Designing a minibinder against the putative ribosome recycling factor of Candidatus Karelsulcia muelleri

Target sequence: MKELLINGLKSEIKNKILGFKQKLFKIRIGKINESILDDVTIDLYGKKVQIKTISNISILDARTLLITPWEEKNINIIYKALLKNSILYTPYKTGKVLKLKMAQLTEETRKELIKKINFILEIFKINLRKLRKKTIKKLNKINSLEKDCLKKNKIEIQNLINDCINSMKIISNRKKKEILTI

Starting binder sequence: MTLEEIEEKIEEEMEKNPDDKKFRFILQELFEAMEIFEDDDDIDIETIIELVLKANSDSPELIEFFLELFQ

Structure prediction before any mutation:
Amino acid sequence: MKELLINGLKSEIKNKILGFKQKLFKIRIGKINESILDDVTIDLYGKKVQIKTISNISILDARTLLITPWEEKNINIIYKALLKNSILYTPYKTGKVLKLKMAQLTEETRKELIKKINFILEIFKINLRKLRKKTIKKLNKINSLEKDCLKKNKIEIQNLINDCINSMKIISNRKKKEILTI
Amino acid sequence: MTLEEIEEKIEEEMEKNPDDKKFRFILQELFEAMEIFEDDDDIDIETIIELVLKANSDSPELIEFFLELFQ
Repeated sequence: MKELLINGLKSEIKNKILGFKQKLFKIRIGKINESILDDVTIDLYGKKVQIKTISNISILDARTLLITPWEEKNINIIYKALLKNSILYTPYKTGKVLKLKMAQLTEETRKELIKKINFILEIFKINLRKLRKKTIKKLNKINSLEKDCLKKNKIEIQNLINDCINSMKIISNRKKKEILTI
Repeated sequence: MTLEEIEEKIEEEMEKNPDDKKFRFILQELFEAMEIFEDDDDIDIETIIELVLKANSDSPELIEFFLELFQ
């Protein structure tokens, strides 16, 4: 019973770290290429579809991708998806095509990206603290646990969550350093 | 209002001024928070709004957006 609870927590922590890494990975810096759209999907008739499967993507210049939807009716759906997911890149509708233009990495832009990373970290910290509270509540509801066993398991839960937070801090600092050095 | 309706309103607001990068950045924080808590049954939209407002306490556009949203 309690082992299932702890192992369940460990599994959720792995998923949280993976999710955190994926959110920071979407903050792409550097040379523009077609792979920046690999993570961008739209909901088309109940299916999640990658933009690259429903459009032609080409590099117009060093800072601009050209996105030509195969069907014109999809241009607005793709535009909205790019607006939500493209912090460094601004989409523009130009007739039947979309231009995705990379923002210049000015000192002001770098500060805005650092603020975004800090906000994401704070949100994950809050999410993890709520997970800790939930897990401790479930532990307390397990009948027949001895006081010493209960205390040991609470300390283990706290340590697992704190280690997760520390791992996320390390990951975030690496991303911040990358943003500041390019 | 449902989470889906709020998401739709955020999308509409982003479309009004796509070149307003600062405000779009703030609205993207709402999306990020909503996604992170999507499977969490014991968090509500008011908590998410408080977090974003606390992070962006000097944005009159954000305050106006929420006032319109909940009227």

All structures and binding effects here are computed rather than measured, and they may be mistaken.

1. Would the Glu29Gln variant be expected to bind the target less well than the starting design? Result: No; far better binding is predicted. Binder residue 29, in helix 2, rests against the target's Phe119 both before and after. The contacts change little, so the likely explanation is that a neutral amide is easier to bury against an aromatic ring than a charged carboxylate. This variant becomes the current lead.

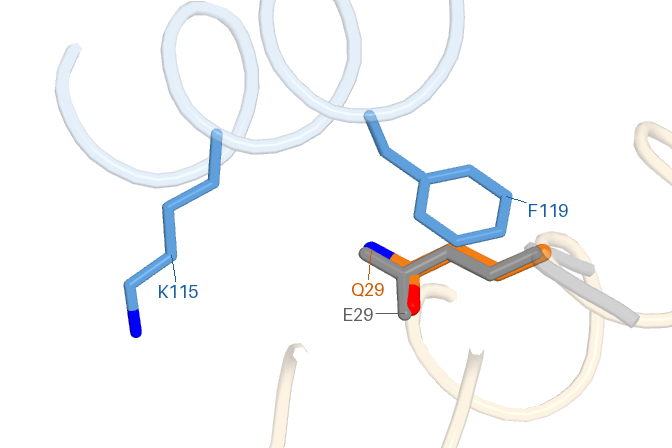
Glu29Gln near the target's Lys115 and Phe119, with the old side chain gray, the new one orange and target residues blue. The close-ups each come from a single predicted structure, whose polar contacts are dashed; only those that persist from model to model count as bonds in the text.

2. Determine whether predicted binding rises after Gln28Ser and Gln29Met. Result: No, it stays about flat. In helix 2, Gln28 touches the target's Lys84 and hydrogen-bonds to the backbone of Leu83 and Ser86, whereas Ser28 bonds to its Lys116 instead. Met29 keeps the target's Phe119 and also reaches Lys115. Gains and losses may cancel, and the current lead stands.

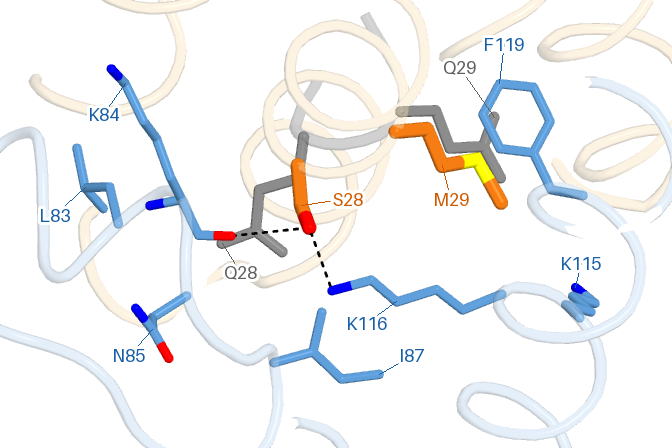
Gln28Ser and Gln29Met, with target residues including Leu83, Lys115, Lys116 and Phe119.

3. Describe how the Val52Ala variant is expected to bind compared with the current lead. Result: It is predicted to bind more weakly. Ala52, in helix 3, still meets the target's Phe119, but the pose shifts and helix 2 loses contacts with the target's Leu83, Ser86 and Ile87. Valine's extra bulk probably helps seat the binder, and it is retained.

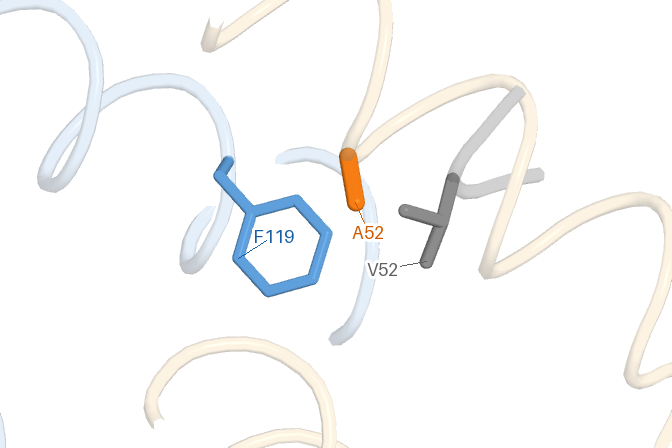
Val52Ala beside the target's Phe119.

4. Would the Phe37Tyr variant be expected to bind less well than the current lead? Result: Yes, much weaker binding is predicted. Phe37, in helix 2, lies against the target's Ile123, Ile126 and Asn127, while Tyr37 keeps only Ile123. The added hydroxyl may be too bulky or too polar for this largely hydrophobic spot. The mutation is discarded.

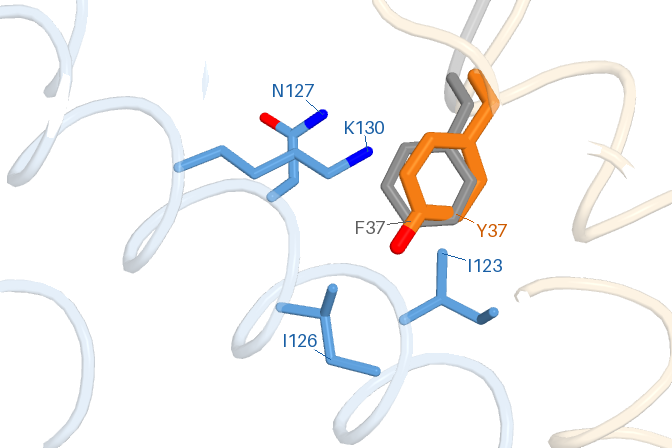
Phe37Tyr with the target's Ile123, Ile126, Asn127 and Lys130.

5. Determine whether predicted binding rises after Phe25Asp and Phe31Asp. Result: No, it falls. In helix 2, Phe25 covers the target's Ile87 and Glu112, and Phe31 leans on its Lys84. Asp25 has no lasting contact and Asp31 only grazes Lys84, while the binder's Arg24 and Gln28 lose hydrogen bonds. Short, charged side chains seem poor substitutes for these rings, though the cost cannot be divided between them. Neither is kept.

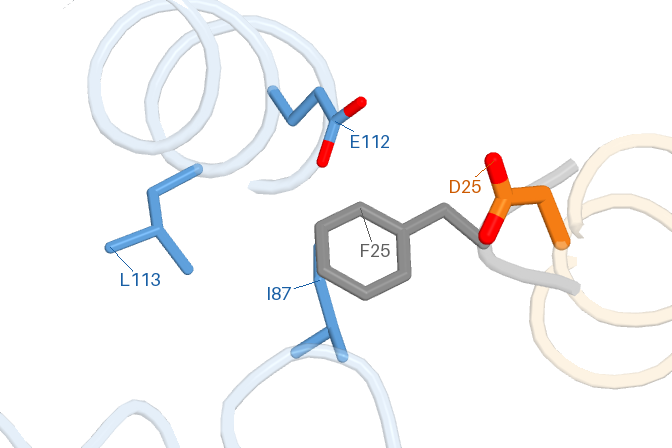
Phe25Asp near the target's Ile87, Glu112 and Leu113.

6. Describe how the variant with Phe25Thr and Glu35Lys is expected to bind compared with the current lead. Result: It is predicted to bind far more weakly. Thr25 loses the ring's contacts with the target's Ile87 and Glu112. Farther along helix 2, Lys35 gives up the salt bridge that Glu35 makes with the target's Lys23, and may repel that residue. Either loss could matter, and both mutations are dropped.

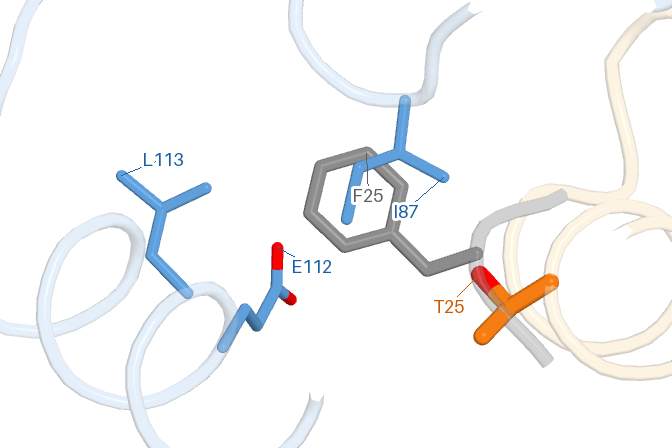
Phe25Thr near the target's Ile87, Glu112 and Leu113.

7. Would the variant with Met14Trp and Arg24Tyr be expected to bind less well than the current lead? Result: Yes, weaker binding is predicted. In helix 1, Trp14 extends methionine's contact with the target's Leu83 to Thr90 and Tyr92. In helix 2, Tyr24 keeps arginine's hydrogen bond to the target's Ser86 backbone, trades the one to Thr90 for one to the Tyr89 backbone, and touches Pro91. These broader contacts do not explain the decline, although the binder's Gln28, Ile43 and Leu51 lose contacts elsewhere. The lead is unchanged.

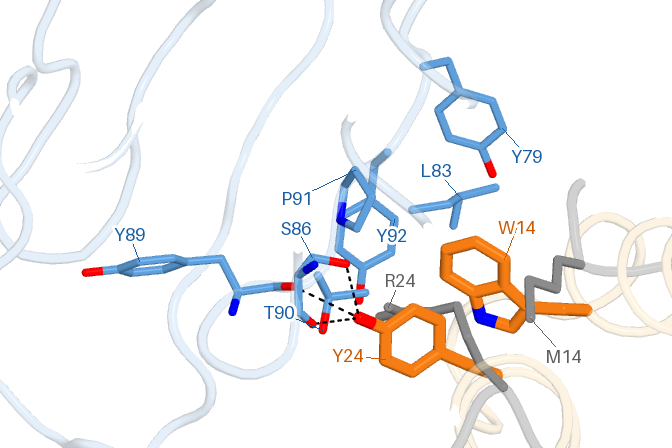
Arg24Tyr and Met14Trp, with target residues including Leu83, Ser86, Tyr89, Thr90 and Tyr92.

8. Determine whether predicted binding rises after Glu15Leu and Asp42Ser. Result: No, it falls. In helix 1, Glu15 touches the target's Lys80 and Leu83, whereas Leu15 touches Tyr79 and Leu83. The binder's loop residue 42 only brushes the target's Lys130 in either form. Each mutation removes a negative charge near a target lysine, which may account for the decline. Both are set aside.

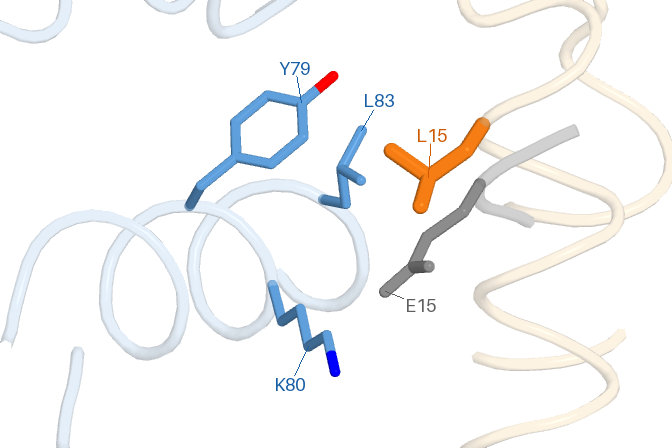
Glu15Leu with the target's Tyr79, Lys80 and Leu83.

9. Describe how the variant with Gln28Glu and Phe37Tyr is expected to bind compared with the current lead. Result: It is predicted to bind far more weakly. The complex is too uncertain for new contacts to be assigned. Glu28 lacks the amide with which glutamine can donate hydrogen bonds to the target's backbone at Leu83 and Ser86. However, Phe37Tyr alone is very costly in step 4, so the glutamate's own effect is unknown. Neither is adopted.

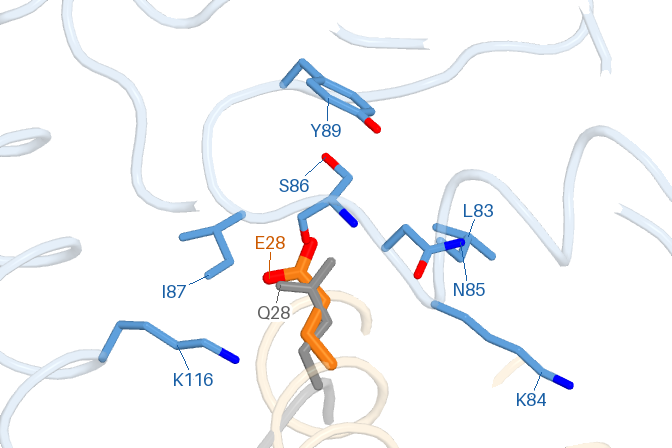
Gln28Glu, with target residues including Leu83, Lys84, Ser86 and Lys116.

10. Would the variant with Glu15Tyr and Asp58Gln be expected to bind less well than the current lead? Result: Yes, weaker binding is predicted. Tyr15 exchanges the target's Lys80 and Leu83 for Tyr79. In a binder loop, Asp58 lightly touches the target's Lys115, while Gln58 makes no stable contact. As in step 8, removing acids near lysines is a plausible cause, but neither mutation is tested alone. The lead stays.

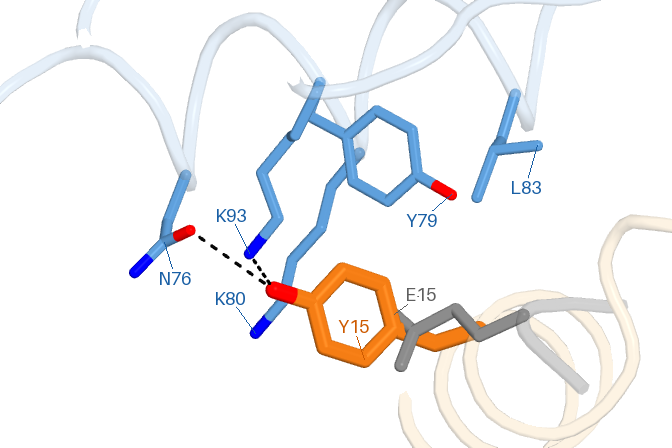
Glu15Tyr, with target residues including Tyr79, Lys80 and Leu83.

11. Determine whether predicted binding rises after Asp40Tyr. Result: No, it falls. Asp40, in the loop after helix 2, forms a salt bridge with the target's Lys130. Tyr40 finds no lasting partner, and the binder's Ile43 also loses touch with Lys130. This single mutation suggests that the charge pair helps secure this edge of the interface, and the aspartate is retained.

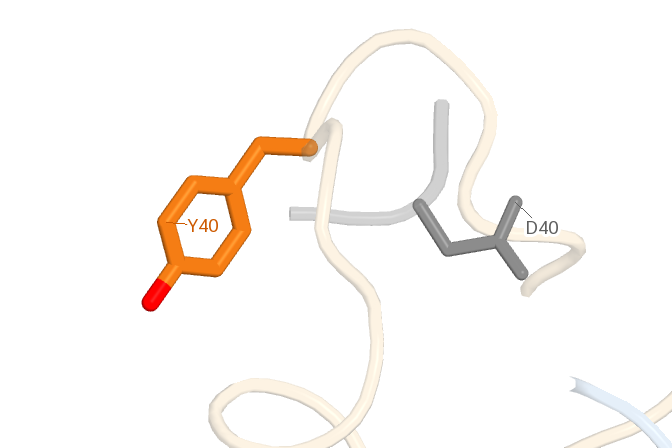
Asp40Tyr, with the old binder laid onto the new pose and no target residue close enough to draw.

12. Describe how the variant with Gln29Met and Glu32Asp is expected to bind compared with the current lead. Result: It is predicted to bind more tightly. Met29 offers the target's Phe119 a flexible, nonpolar side chain. In helix 2, the shorter Asp32 preserves the salt bridges to the target's Lys23 and Lys116, but now rests against Lys23 rather than Lys116. The binder's Phe25 also gains contact with the target's Lys115 and Lys116. The pair may allow a closer fit, and both mutations enter the current lead.

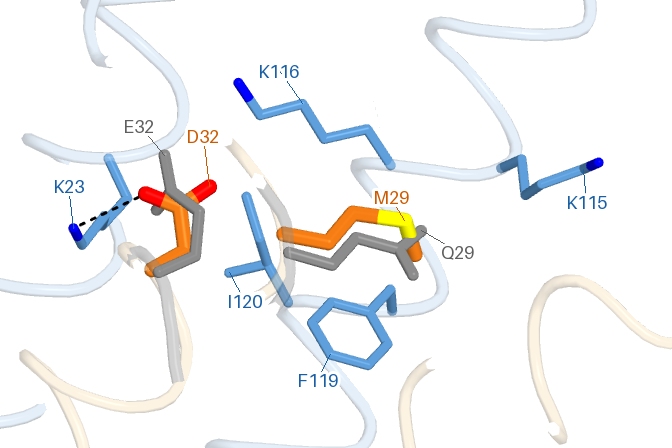
Glu32Asp and Gln29Met, with target residues including Lys23, Lys116 and Phe119.

13. Would the variant with Met14Leu and Phe37Leu be expected to bind less well than the current lead? Result: No, comparable binding is predicted. Leu14 only skims the target's Leu83, on which Met14 rests. Leu37 keeps the target's Ile123 and Asn127 but loses Ile126. Tyrosine also loses Ile126 in step 4, so its much poorer showing probably owes more to size or polarity than to that contact. With no gain, the lead stands.

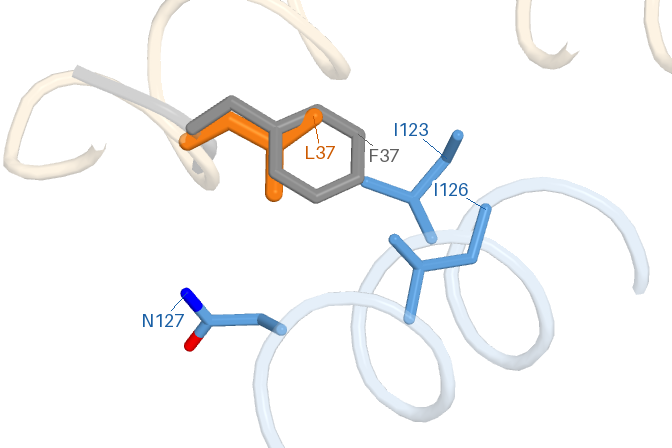
Phe37Leu with the target's Ile123, Ile126 and Asn127.

14. Determine whether predicted binding rises after Arg24Thr and Phe25Trp. Result: No, it falls. Arg24 hydrogen-bonds to the target's Thr90 and to the backbone of Ser86 and Tyr89, while the short Thr24 merely grazes Leu83. Trp25 keeps the target's Ile87 and Glu112 but loses Lys115 and Lys116. Losing arginine's bonds is a likely cost, though tryptophan may contribute. Both mutations are discarded.

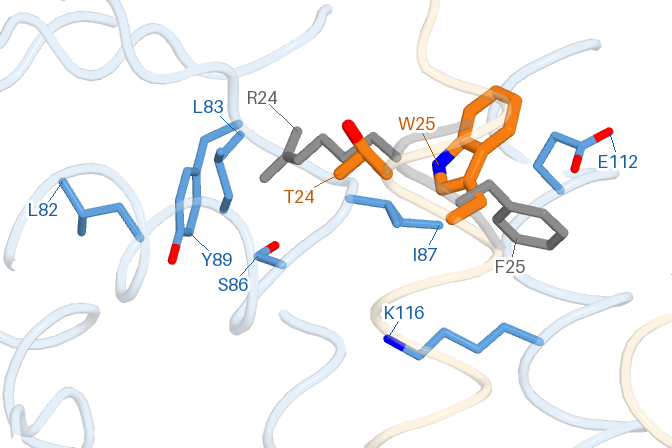
Arg24Thr and Phe25Trp, with target residues including Leu83, Ser86, Ile87, Tyr89 and Glu112.

15. Describe how the variant with Lys21Gln and Gln28Ser is expected to bind compared with the current lead. Result: It is predicted to bind more tightly. In helix 2, Lys21 has only glancing contacts, whereas Gln21 settles against the target's Ala103. Ser28 gives up glutamine's backbone bonds to the target's Leu83 and Ser86 but keeps the hydrogen bond to Lys116, and the binder's Phe25 now reaches the target's Leu113. Shedding a positive charge and some bulk may ease the approach to this lysine-rich face. Ser28 brings no net gain with a different partner in step 2, so the credit stays with the pair, which joins the current lead.

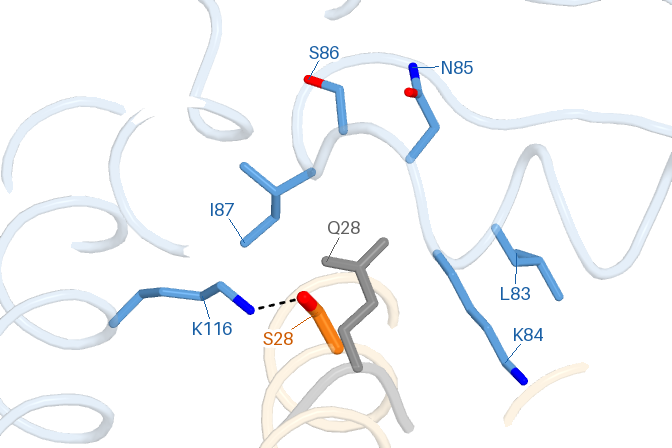
Gln28Ser, with target residues including Leu83, Ser86 and Lys116.

16. Would the variant with Leu51Ala and Val52Ala be expected to bind less well than the current lead? Result: Yes, weaker binding is predicted. In helix 3, Leu51 covers the target's Ile123 and Ile126, while Ala51 meets Phe119 and Ile123. Ala52 stays on Phe119, but the binder's Phe25 loses the target's Glu112 and Leu113. As in step 3, the smaller side chains probably support the interface less well. They are not kept.

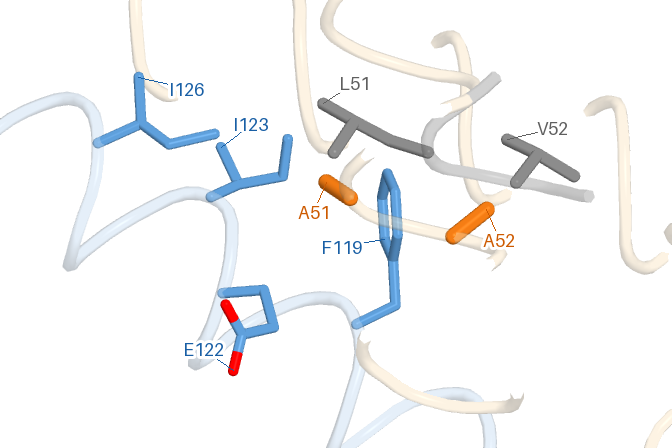
Leu51Ala and Val52Ala with the target's Phe119, Glu122, Ile123 and Ile126.

17. Determine whether predicted binding rises after Lys22Val and Asn56Gln. Result: No, it falls sharply. Binder residue 22, in helix 2, has no lasting target contact in either form. In helix 3, Gln56 makes a hydrogen bond to the target's Glu112, which Asn56 only brushes. These local changes do not explain the drop. Elsewhere, the binder's Pro18, Arg24 and Asp42 lose contacts with the target's Tyr92, Ile87 and Lys130, respectively. The lead is unchanged.

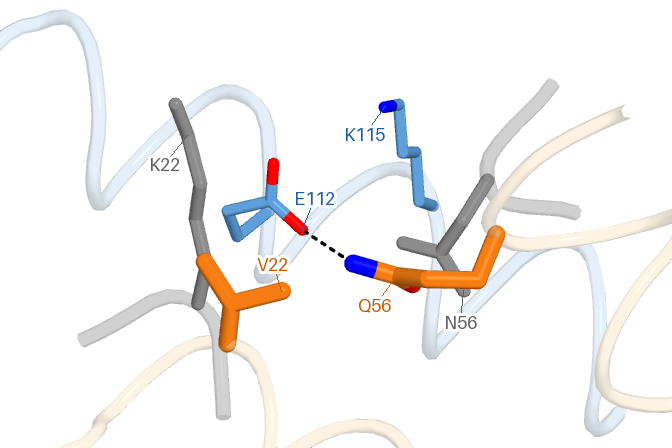
Asn56Gln and Lys22Val with the target's Glu112 and Lys115.

The best design overall is the lead from step 15, carrying Lys21Gln, Gln28Ser, Glu29Met and Glu32Asp. Its interface is confidently modelled, and it is predicted to bind far better than the starting design.

Final binder sequence: MTLEEIEEKIEEEMEKNPDDQKFRFILSMLFDAMEIFEDDDDIDIETIIELVLKANSDSPELIEFFLELFQ

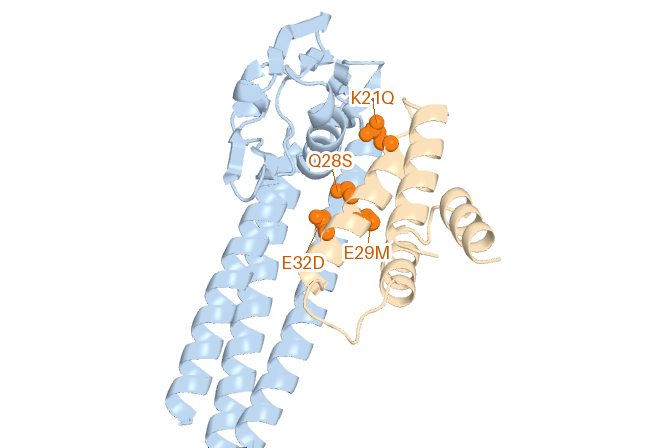
The whole final complex, with the target pale blue, the binder pale orange and side chains that differ from the start as orange spheres.

The predictions favor a binder that covers the target's Phe119, Ile123 and Ile126 with uncharged, mostly hydrophobic side chains: methionine or glutamine at binder position 29, phenylalanine or perhaps leucine at 37, and Leu51 and Val52 behind them. Ala33, Ile36 and Ala55 complete this patch in the model, though they are untested. Alongside it, the best design places Phe25 over the target's Ile87 and Leu113, and Arg24 against the backbone from Leu83 to Tyr89. Gln21 and Ser28 are favored as a pair.

Around this core, the predictions favor binder acids facing target lysines: Asp32 between Lys23 and Lys116, Glu35 at Lys23, and Asp40 at Lys130. They argue against glutamate at binder position 29, tyrosine at 37 or 40, and alanine at 52. Less directly, because the mutations come in pairs, they also discourage replacing Arg24 or Phe25, removing other acids near the target's lysines, and combining Val22 with Gln56.